Interviewer: The target is a eukaryotic glutathione transferase: LTPYTQLTYFPIPGRAELIRLLLFIHDIPFKDERLTMEMFLRRKAEFPFEQMPTLTINGVEYAQSHCLARYVGKLTGMYPSDPLDALRVDEILAFEDDIVKTTIAAVYEKDAVRQKAMATELSQTTLPKLFGLLEKRIAMTKGVFVLGETMTITDIALYALMATFKSSRLAFLDTTFIDKCAHLRAIHDAVRDHPKVQS

The starting minibinder is: MELSKEEFVKEAKKFFKEKNGYTDAEADLVVEKIQVQAETELAKEFKKALESYVENGSEEDAPEIIFLYSLFYAIIHFAF

Co-folded model of the target and the binder:
Amino acid sequence: LTPYTQLTYFPIPGRAELIRLLLFIHDIPFKDERLTMEMFLRRKAEFPFEQMPTLTINGVEYAQSHCLARYVGKLTGMYPSDPLDALRVDEILAFEDDIVKTTIAAVYEKDAVRQKAMATELSQTTLPKLFGLLEKRIAMTKGVFVLGETMTITDIALYALMATFKSSRLAFLDTTFIDKCAHLRAIHDAVRDHPKVQS
Amino acid sequence: MELSKEEFVKEAKKFFKEKNGYTDAEADLVVEKIQVQAETELAKEFKKALESYVENGSEEDAPEIIFLYSLFYAIIHFAF
């Protein structure tokens, strides 16, 4: 029996994209609860860590997007049972979190001159280095996916990361450095072209 | 010039959709975030830049407006 499952987030991809895609790809039924900012702020204290996304499973609300993705991955065979394979998946997910934390640090800078300098540094040096390290790491595997022939939650996470940095939404950055990341782009395209992602 | 609250919402959403292809949902969230933070220097700078753009029709203001609202978008996308 599939447990009753509700995802709660904003009506944008954001931090929930990985989870939504996993559920869609595997035809797992779920209630997609979409909140406005006003609704979130009113309910903020009721969420486990005052953050979204959350996944409510049989009436109990759980949080932390990558933990939620691992849960769905285990349910769907998209998270490996072999400990070393799981380490490889988790290593990439953790490094993605580092990229996100680094990127958002500039957003919270209050001094306008320093903020623009941080955005320039991110674009010219910091993010090209981080994405280069990630690219180098995934290039070591034969096959298009991080584990080679088998798509895992980490490939979908990398798809979402690449889709975000390719979009016009991060206009405070120059993201052209991702054009050099051939293996990351190959993962993005392979996930994009998956029949269930296309639909 | 100074836009009313209703005019601000309308002009901001129009700008987001035309310049960056924001969906209605994205535009709604970003406008809501800016309004929640209306007293911050960032939100005041955004409002002032948008008002100048609407009044003058000058593309000179567009890059600053785009930079500013993309910061609000990033907060929503990454931080919640």

Every structure and binding outcome here comes from computation rather than experiment.

Suppose F to T at position 78 is introduced into the binder. What happens to its binding?

Designer: It probably weakens drastically. F78, on the binder's fourth helix, nestles among the target's V100, I104, T164, F165 and L170. With threonine, no reliable bound arrangement emerges. A small polar side chain presumably cannot fill this largely hydrophobic pocket. The starting design remains the current lead.

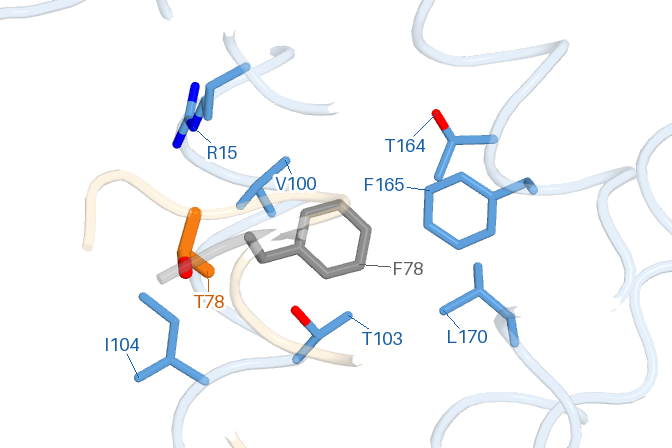
F to T at position 78, with the old side chain gray, the new one orange, and target residues including V100, I104 and F165 blue. Throughout, dashed lines are the polar contacts of just the one model drawn; only those that persist from model to model count as bonds in the text.

Interviewer: Does L to D at position 71, with F to Y at position 78, strengthen binding?

Designer: No, predicted binding gets far weaker, and the binder cannot be placed with confidence. Its L71 normally rests against the target's V107, Q115 and F172. Burying a charge there could be costly, as could pushing a hydroxyl into the pocket around position 78, but their effects cannot be separated.

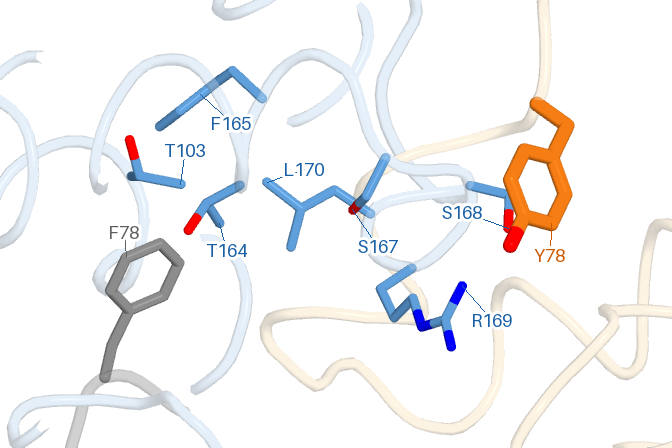
F to Y at position 78, overlaid on the earlier pose, near target T164, F165 and L170.

Interviewer: Would a mutant with Y to P at position 73 and A to R at position 79 be a stronger or weaker candidate?

Designer: Much weaker, it seems, with no trustworthy modelled complex. In the current lead, Y73 lies against target R169, while A79 grazes target Q51, I104 and Y108. Proline may disrupt the fourth helix, and arginine may be too large for its surroundings.

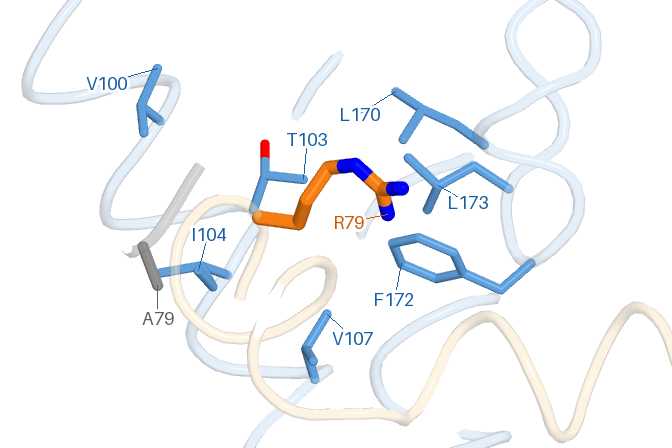
A to R at position 79, overlaid on the earlier pose, with target I104, V107 and F172.

Interviewer: Suppose the substitution is E to Q at position 26. What happens?

Designer: Binding probably weakens sharply. E26, on the binder's second helix, forms a salt bridge with target R169. Glutamine is similar in size but neutral, and the mutant has no dependable docked position. That suggests the negative charge itself matters.

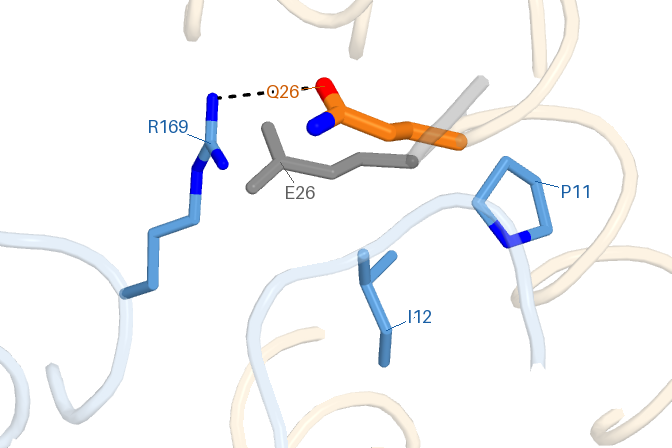
E to Q at position 26, with target P11, I12 and R169.

Interviewer: Does L to Q at position 71, with H to F at position 77, strengthen binding?

Designer: No, computed binding gets weaker. The binder's Q71 still meets target Q115 but loses V107 and F172. Its F77 sits against target G14 and T164 as histidine does, but cannot make histidine's hydrogen bond to T164. A backbone hydrogen bond from binder N20 to target R169 also disappears. Any of these losses could contribute.

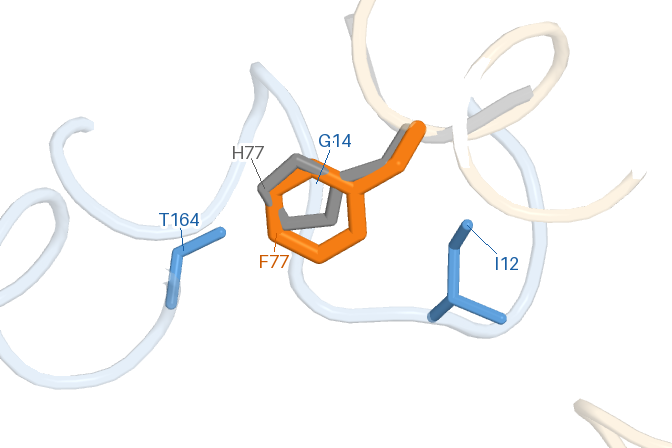
H to F at position 77, with target I12, G14 and T164.

Interviewer: Would F to I at position 67 make a stronger or weaker candidate?

Designer: Weaker, by the prediction. F67, on the binder's fourth helix, spans the target's K116, A119 and F172, whereas isoleucine reaches only F172. Binder S70 gains a hydrogen bond to the backbone of target A171, and binder N20 loses its bond to target R169. The ring's broad surface seems hard to replace.

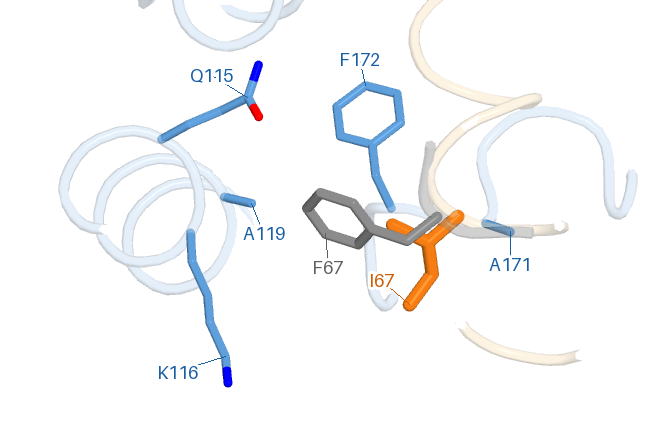
F to I at position 67, with target K116, A119 and F172.

Interviewer: Suppose E to V at position 32 is introduced. How does binding respond?

Designer: Probably with little change at all. Valine gives up a hydrogen bond to the backbone of target M37 but keeps touching that residue and adds E38, while binder F80 loses contact with M37. The gains and losses may balance. The current lead is still the starting design.

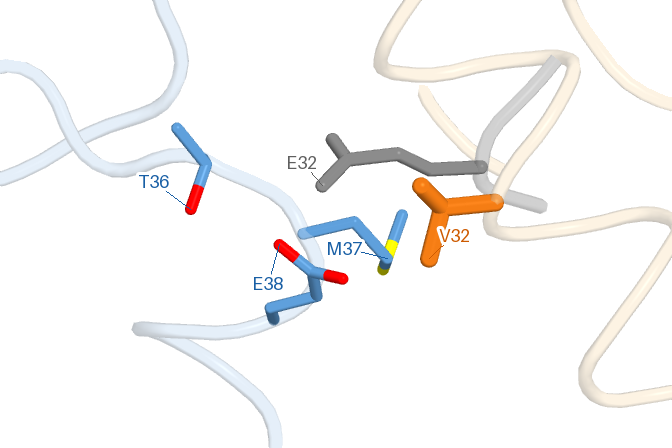
E to V at position 32, with target T36, M37 and E38.

Interviewer: Does E to R at position 45 strengthen binding?

Designer: Yes, it strengthens predicted binding. E45, on the binder's third helix, has no lasting contact with the target. Arginine reaches target A112 and hydrogen bonds to Q115. Binder F67 also picks up Q115, though binder I75 loses target Y108. The added contacts apparently outweigh having a positive charge near target K116. This mutant becomes the current lead.

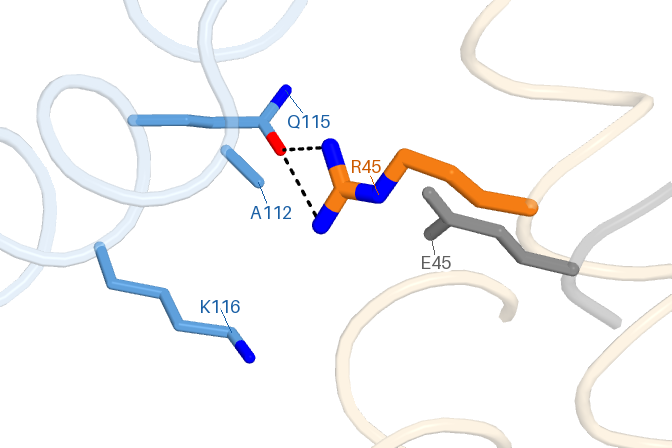
E to R at position 45, with target A112, Q115 and K116.

Interviewer: Would F to L at position 67 give a stronger or weaker candidate than that?

Designer: Weaker, it seems from the model. Leucine keeps target F172 but loses Q115, K116 and A119, and a contact gained between binder F78 and target F165 does not compensate. Leucine and isoleucine are both hydrophobic, so this position probably depends on the ring's shape and reach too.

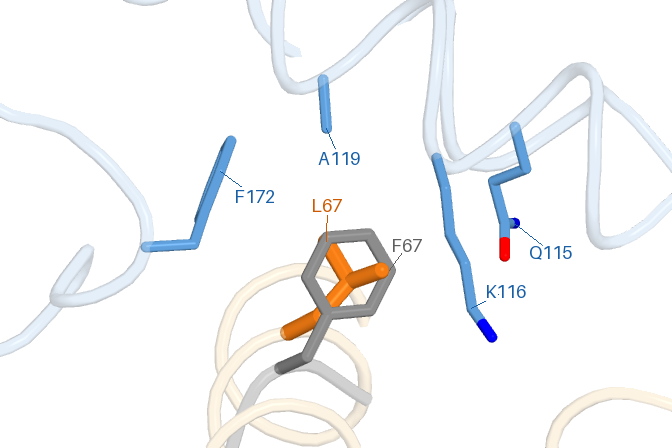
F to L at position 67, with target Q115, K116, A119 and F172.

Interviewer: Suppose A to I at position 25 and L to R at position 29 come together. What happens?

Designer: Binding is expected to weaken greatly. On the binder's second helix, A25 touches target P11, and L29 covers target F10, P11, I12 and M37. In the mutant, I25 makes no consistent contact and R29 only brushes P11. A charge likely suits this nonpolar patch poorly, although extra bulk at position 25 may also interfere.

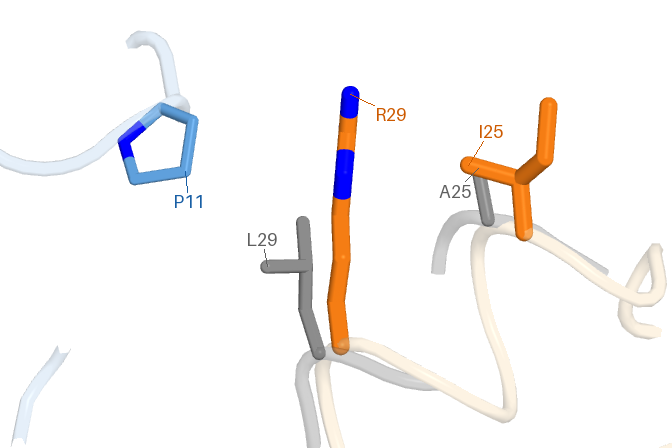
L to R at position 29 and A to I at position 25, with the old binder overlaid on the new pose, near target P11.

Interviewer: Does Y to D at position 73, with F to V at position 80, strengthen binding?

Designer: No, modelled binding gets much weaker. Binder D73 hardly reaches target R169, despite their opposite charges. Binder G21 also loses its backbone hydrogen bond to R169, and binder S70 its contact with target L170. The new V80 still touches target F10 and F40, so losing the tyrosine is a plausible cause, but neither substitution appears alone.

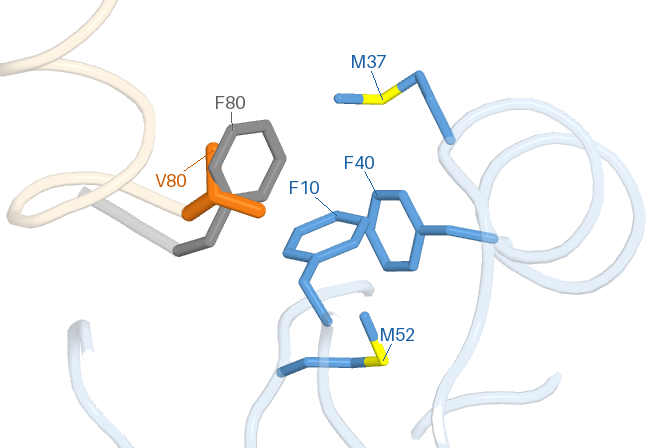
F to V at position 80, with target F10, M37, F40 and M52.

Interviewer: Would R to S at position 45, with A to T at position 74, be a stronger or weaker candidate?

Designer: Weaker, the prediction suggests. Serine loses arginine's contacts with target A112 and Q115, and the binder's F67 and L71 let go of Q115 too. Threonine adds target V107 and L170 to alanine's contact with F172, and binder I75 regains target Y108. The losses around Q115 may dominate, or threonine may crowd its site.

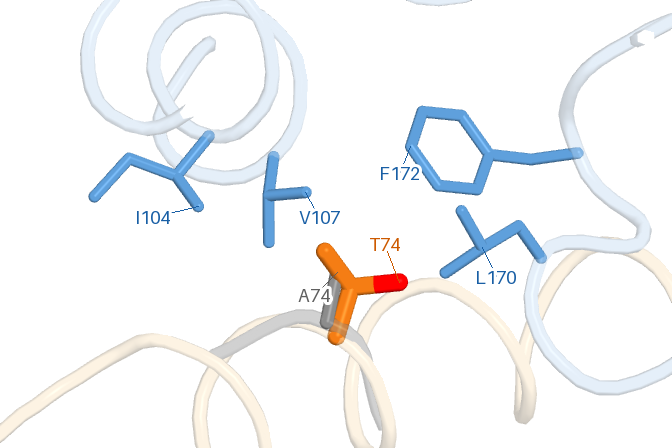
A to T at position 74, with target V107, L170 and F172.

Interviewer: Suppose the binder takes L to Y at position 29 and I to T at position 75. What happens?

Designer: Its binding probably weakens a great deal. Yet Y29 touches the same target residues as leucine, T75 still meets target V107, and binder E32 gains a hydrogen bond to the backbone of target E38. The contacts do not explain the drop. Both substitutions bring hydroxyls to nonpolar surfaces, which might be costly.

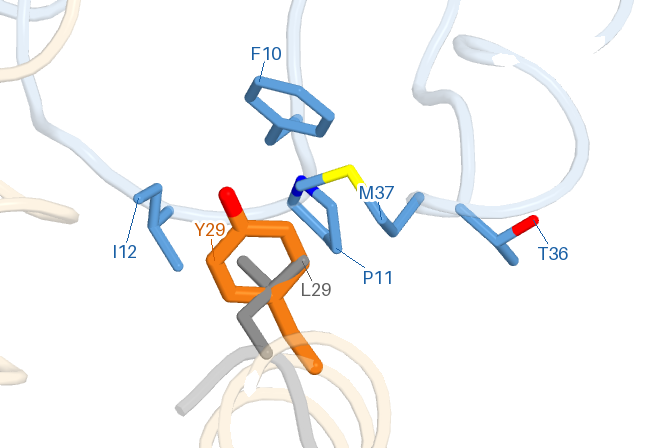
L to Y at position 29, with target F10, P11, I12 and M37.

Interviewer: Does F to L at position 16, with F to M at position 80, strengthen binding?

Designer: Yes, binding is predicted to strengthen. At the binder's tip, M80 keeps target F10 and F40, adds M37 and forms a backbone-to-backbone hydrogen bond with M52. Contacts around binder E32 and H77 rearrange, and binder F78 loses target T164. Position 16 has no stable target contact either way. Flexible methionine may fit better, though leucine could help indirectly. Both substitutions join R45 in the current lead.

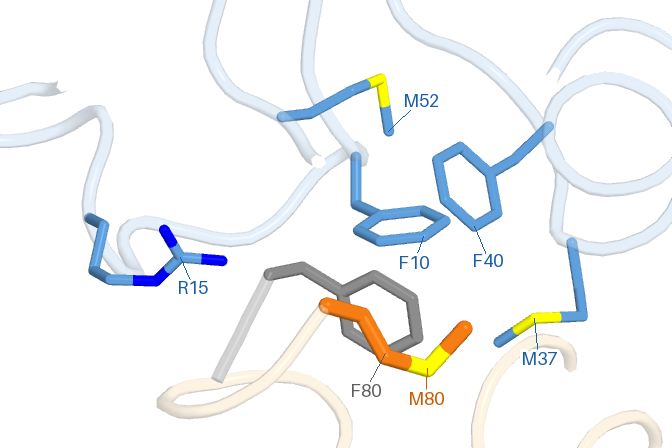
F to M at position 80, with target F10, M37, F40 and M52.

Interviewer: Would I to V at position 75 make a stronger or weaker candidate?

Designer: Neither; predicted binding seems equivalent. Valine preserves the contact with target V107, so isoleucine's extra carbon appears dispensable. The current lead keeps I75.

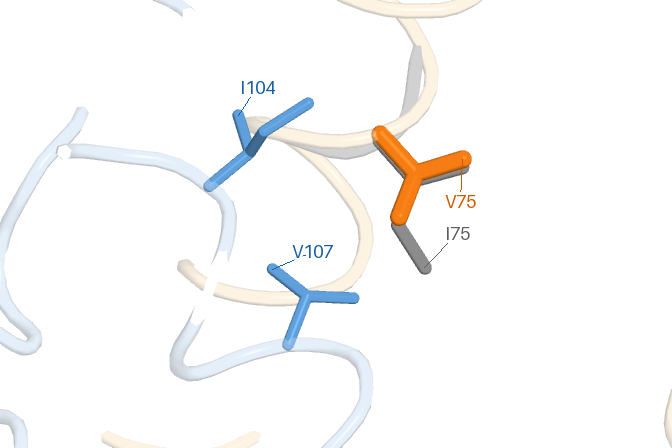
I to V at position 75, with target I104 and V107.

Interviewer: Suppose F to Y at position 67 is introduced. What happens to binding?

Designer: Probably very little. Tyrosine stays against target Q115, K116 and F172 but loses A119. It hydrogen bonds to Q115 while binder R45 stops doing so, and binder I75 and F78 pick up target Y108 and F165, respectively. Keeping a ring may explain why it fares better than leucine or isoleucine. The current lead retains F67.

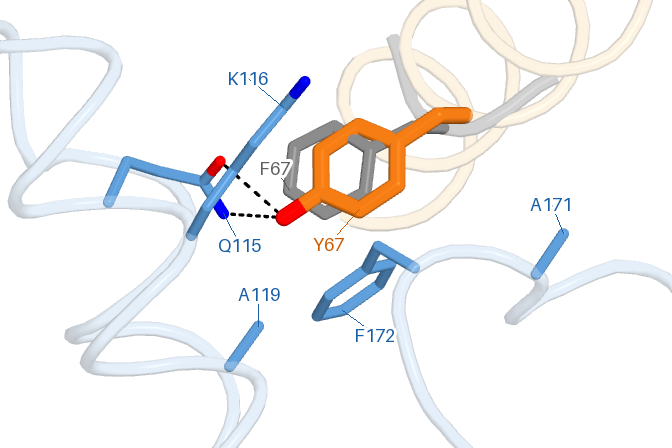
F to Y at position 67, with target Q115, K116 and F172.

Interviewer: Does N to A at position 20, with V to E at position 36, strengthen binding?

Designer: Yes, it strengthens computed binding, though the contacts offer no clear reason. Binder A20 only skims target S168 and R169, giving up asparagine's hydrogen bonds, while binder E36 leans on target L41 as valine does. Binder H77 loses a backbone hydrogen bond to target R15. Binder E32 regains its bond to the backbone of target M37 and leaves the like-charged E38, which may help. Both substitutions are carried forward.

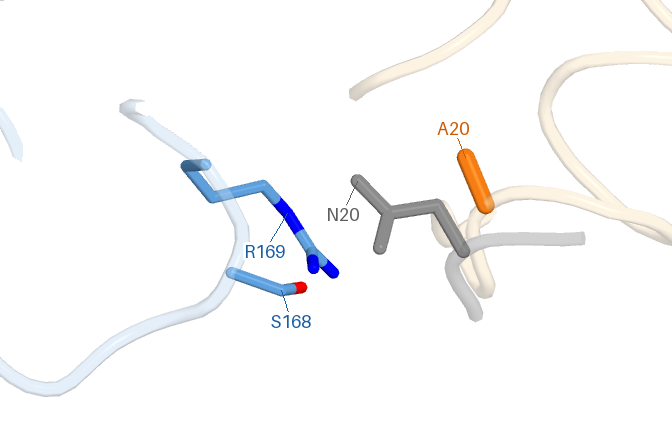
N to A at position 20, with target S168 and R169.

Interviewer: Which design comes out best overall?

Designer: That mutant, which is predicted to bind far better than the start. It carries L16, A20, E36, R45 and M80: MELSKEEFVKEAKKFLKEKAGYTDAEADLVVEKIQEQAETELAKRFKKALESYVENGSEEDAPEIIFLYSLFYAIIHFAM

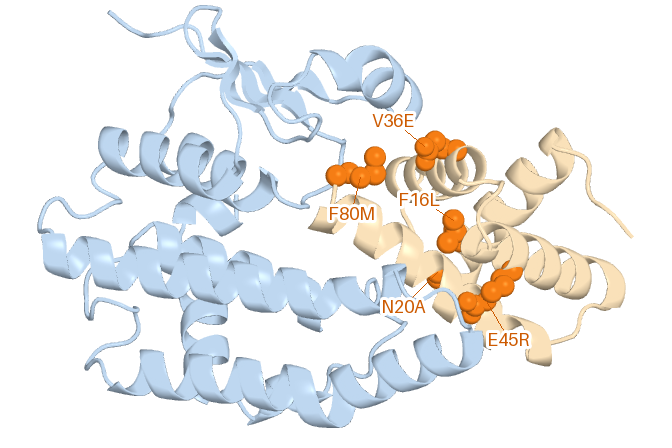
The whole final complex, with the target pale blue, the binder pale orange, and side chains that differ from the start as orange spheres.

Interviewer: What does this target want from a binder?

Designer: The predictions favor a hydrophobic face on the binder's fourth helix, with phenylalanine at 78 filling the pocket by target V100, I104 and L170, and an aromatic ring at 67 beside target K116 and F172. They also favor a negative charge at binder position 26 for target R169, and arginine at 45 to reach target Q115.

Paired substitutions suggest, less firmly, keeping the binder's leucines at 29 and 71 on nonpolar patches, tyrosine at 73 against target R169, histidine at 77 bonded to target T164, and methionine at 80 beside target F10 and F40. Binder positions 32 and 75 tolerate valine.

The predictions argue against a small polar residue at 78, neutralizing 26 or removing the ring at 67. Charged or polar groups on the hydrophobic patches, and proline within the fourth helix, are probably best avoided too.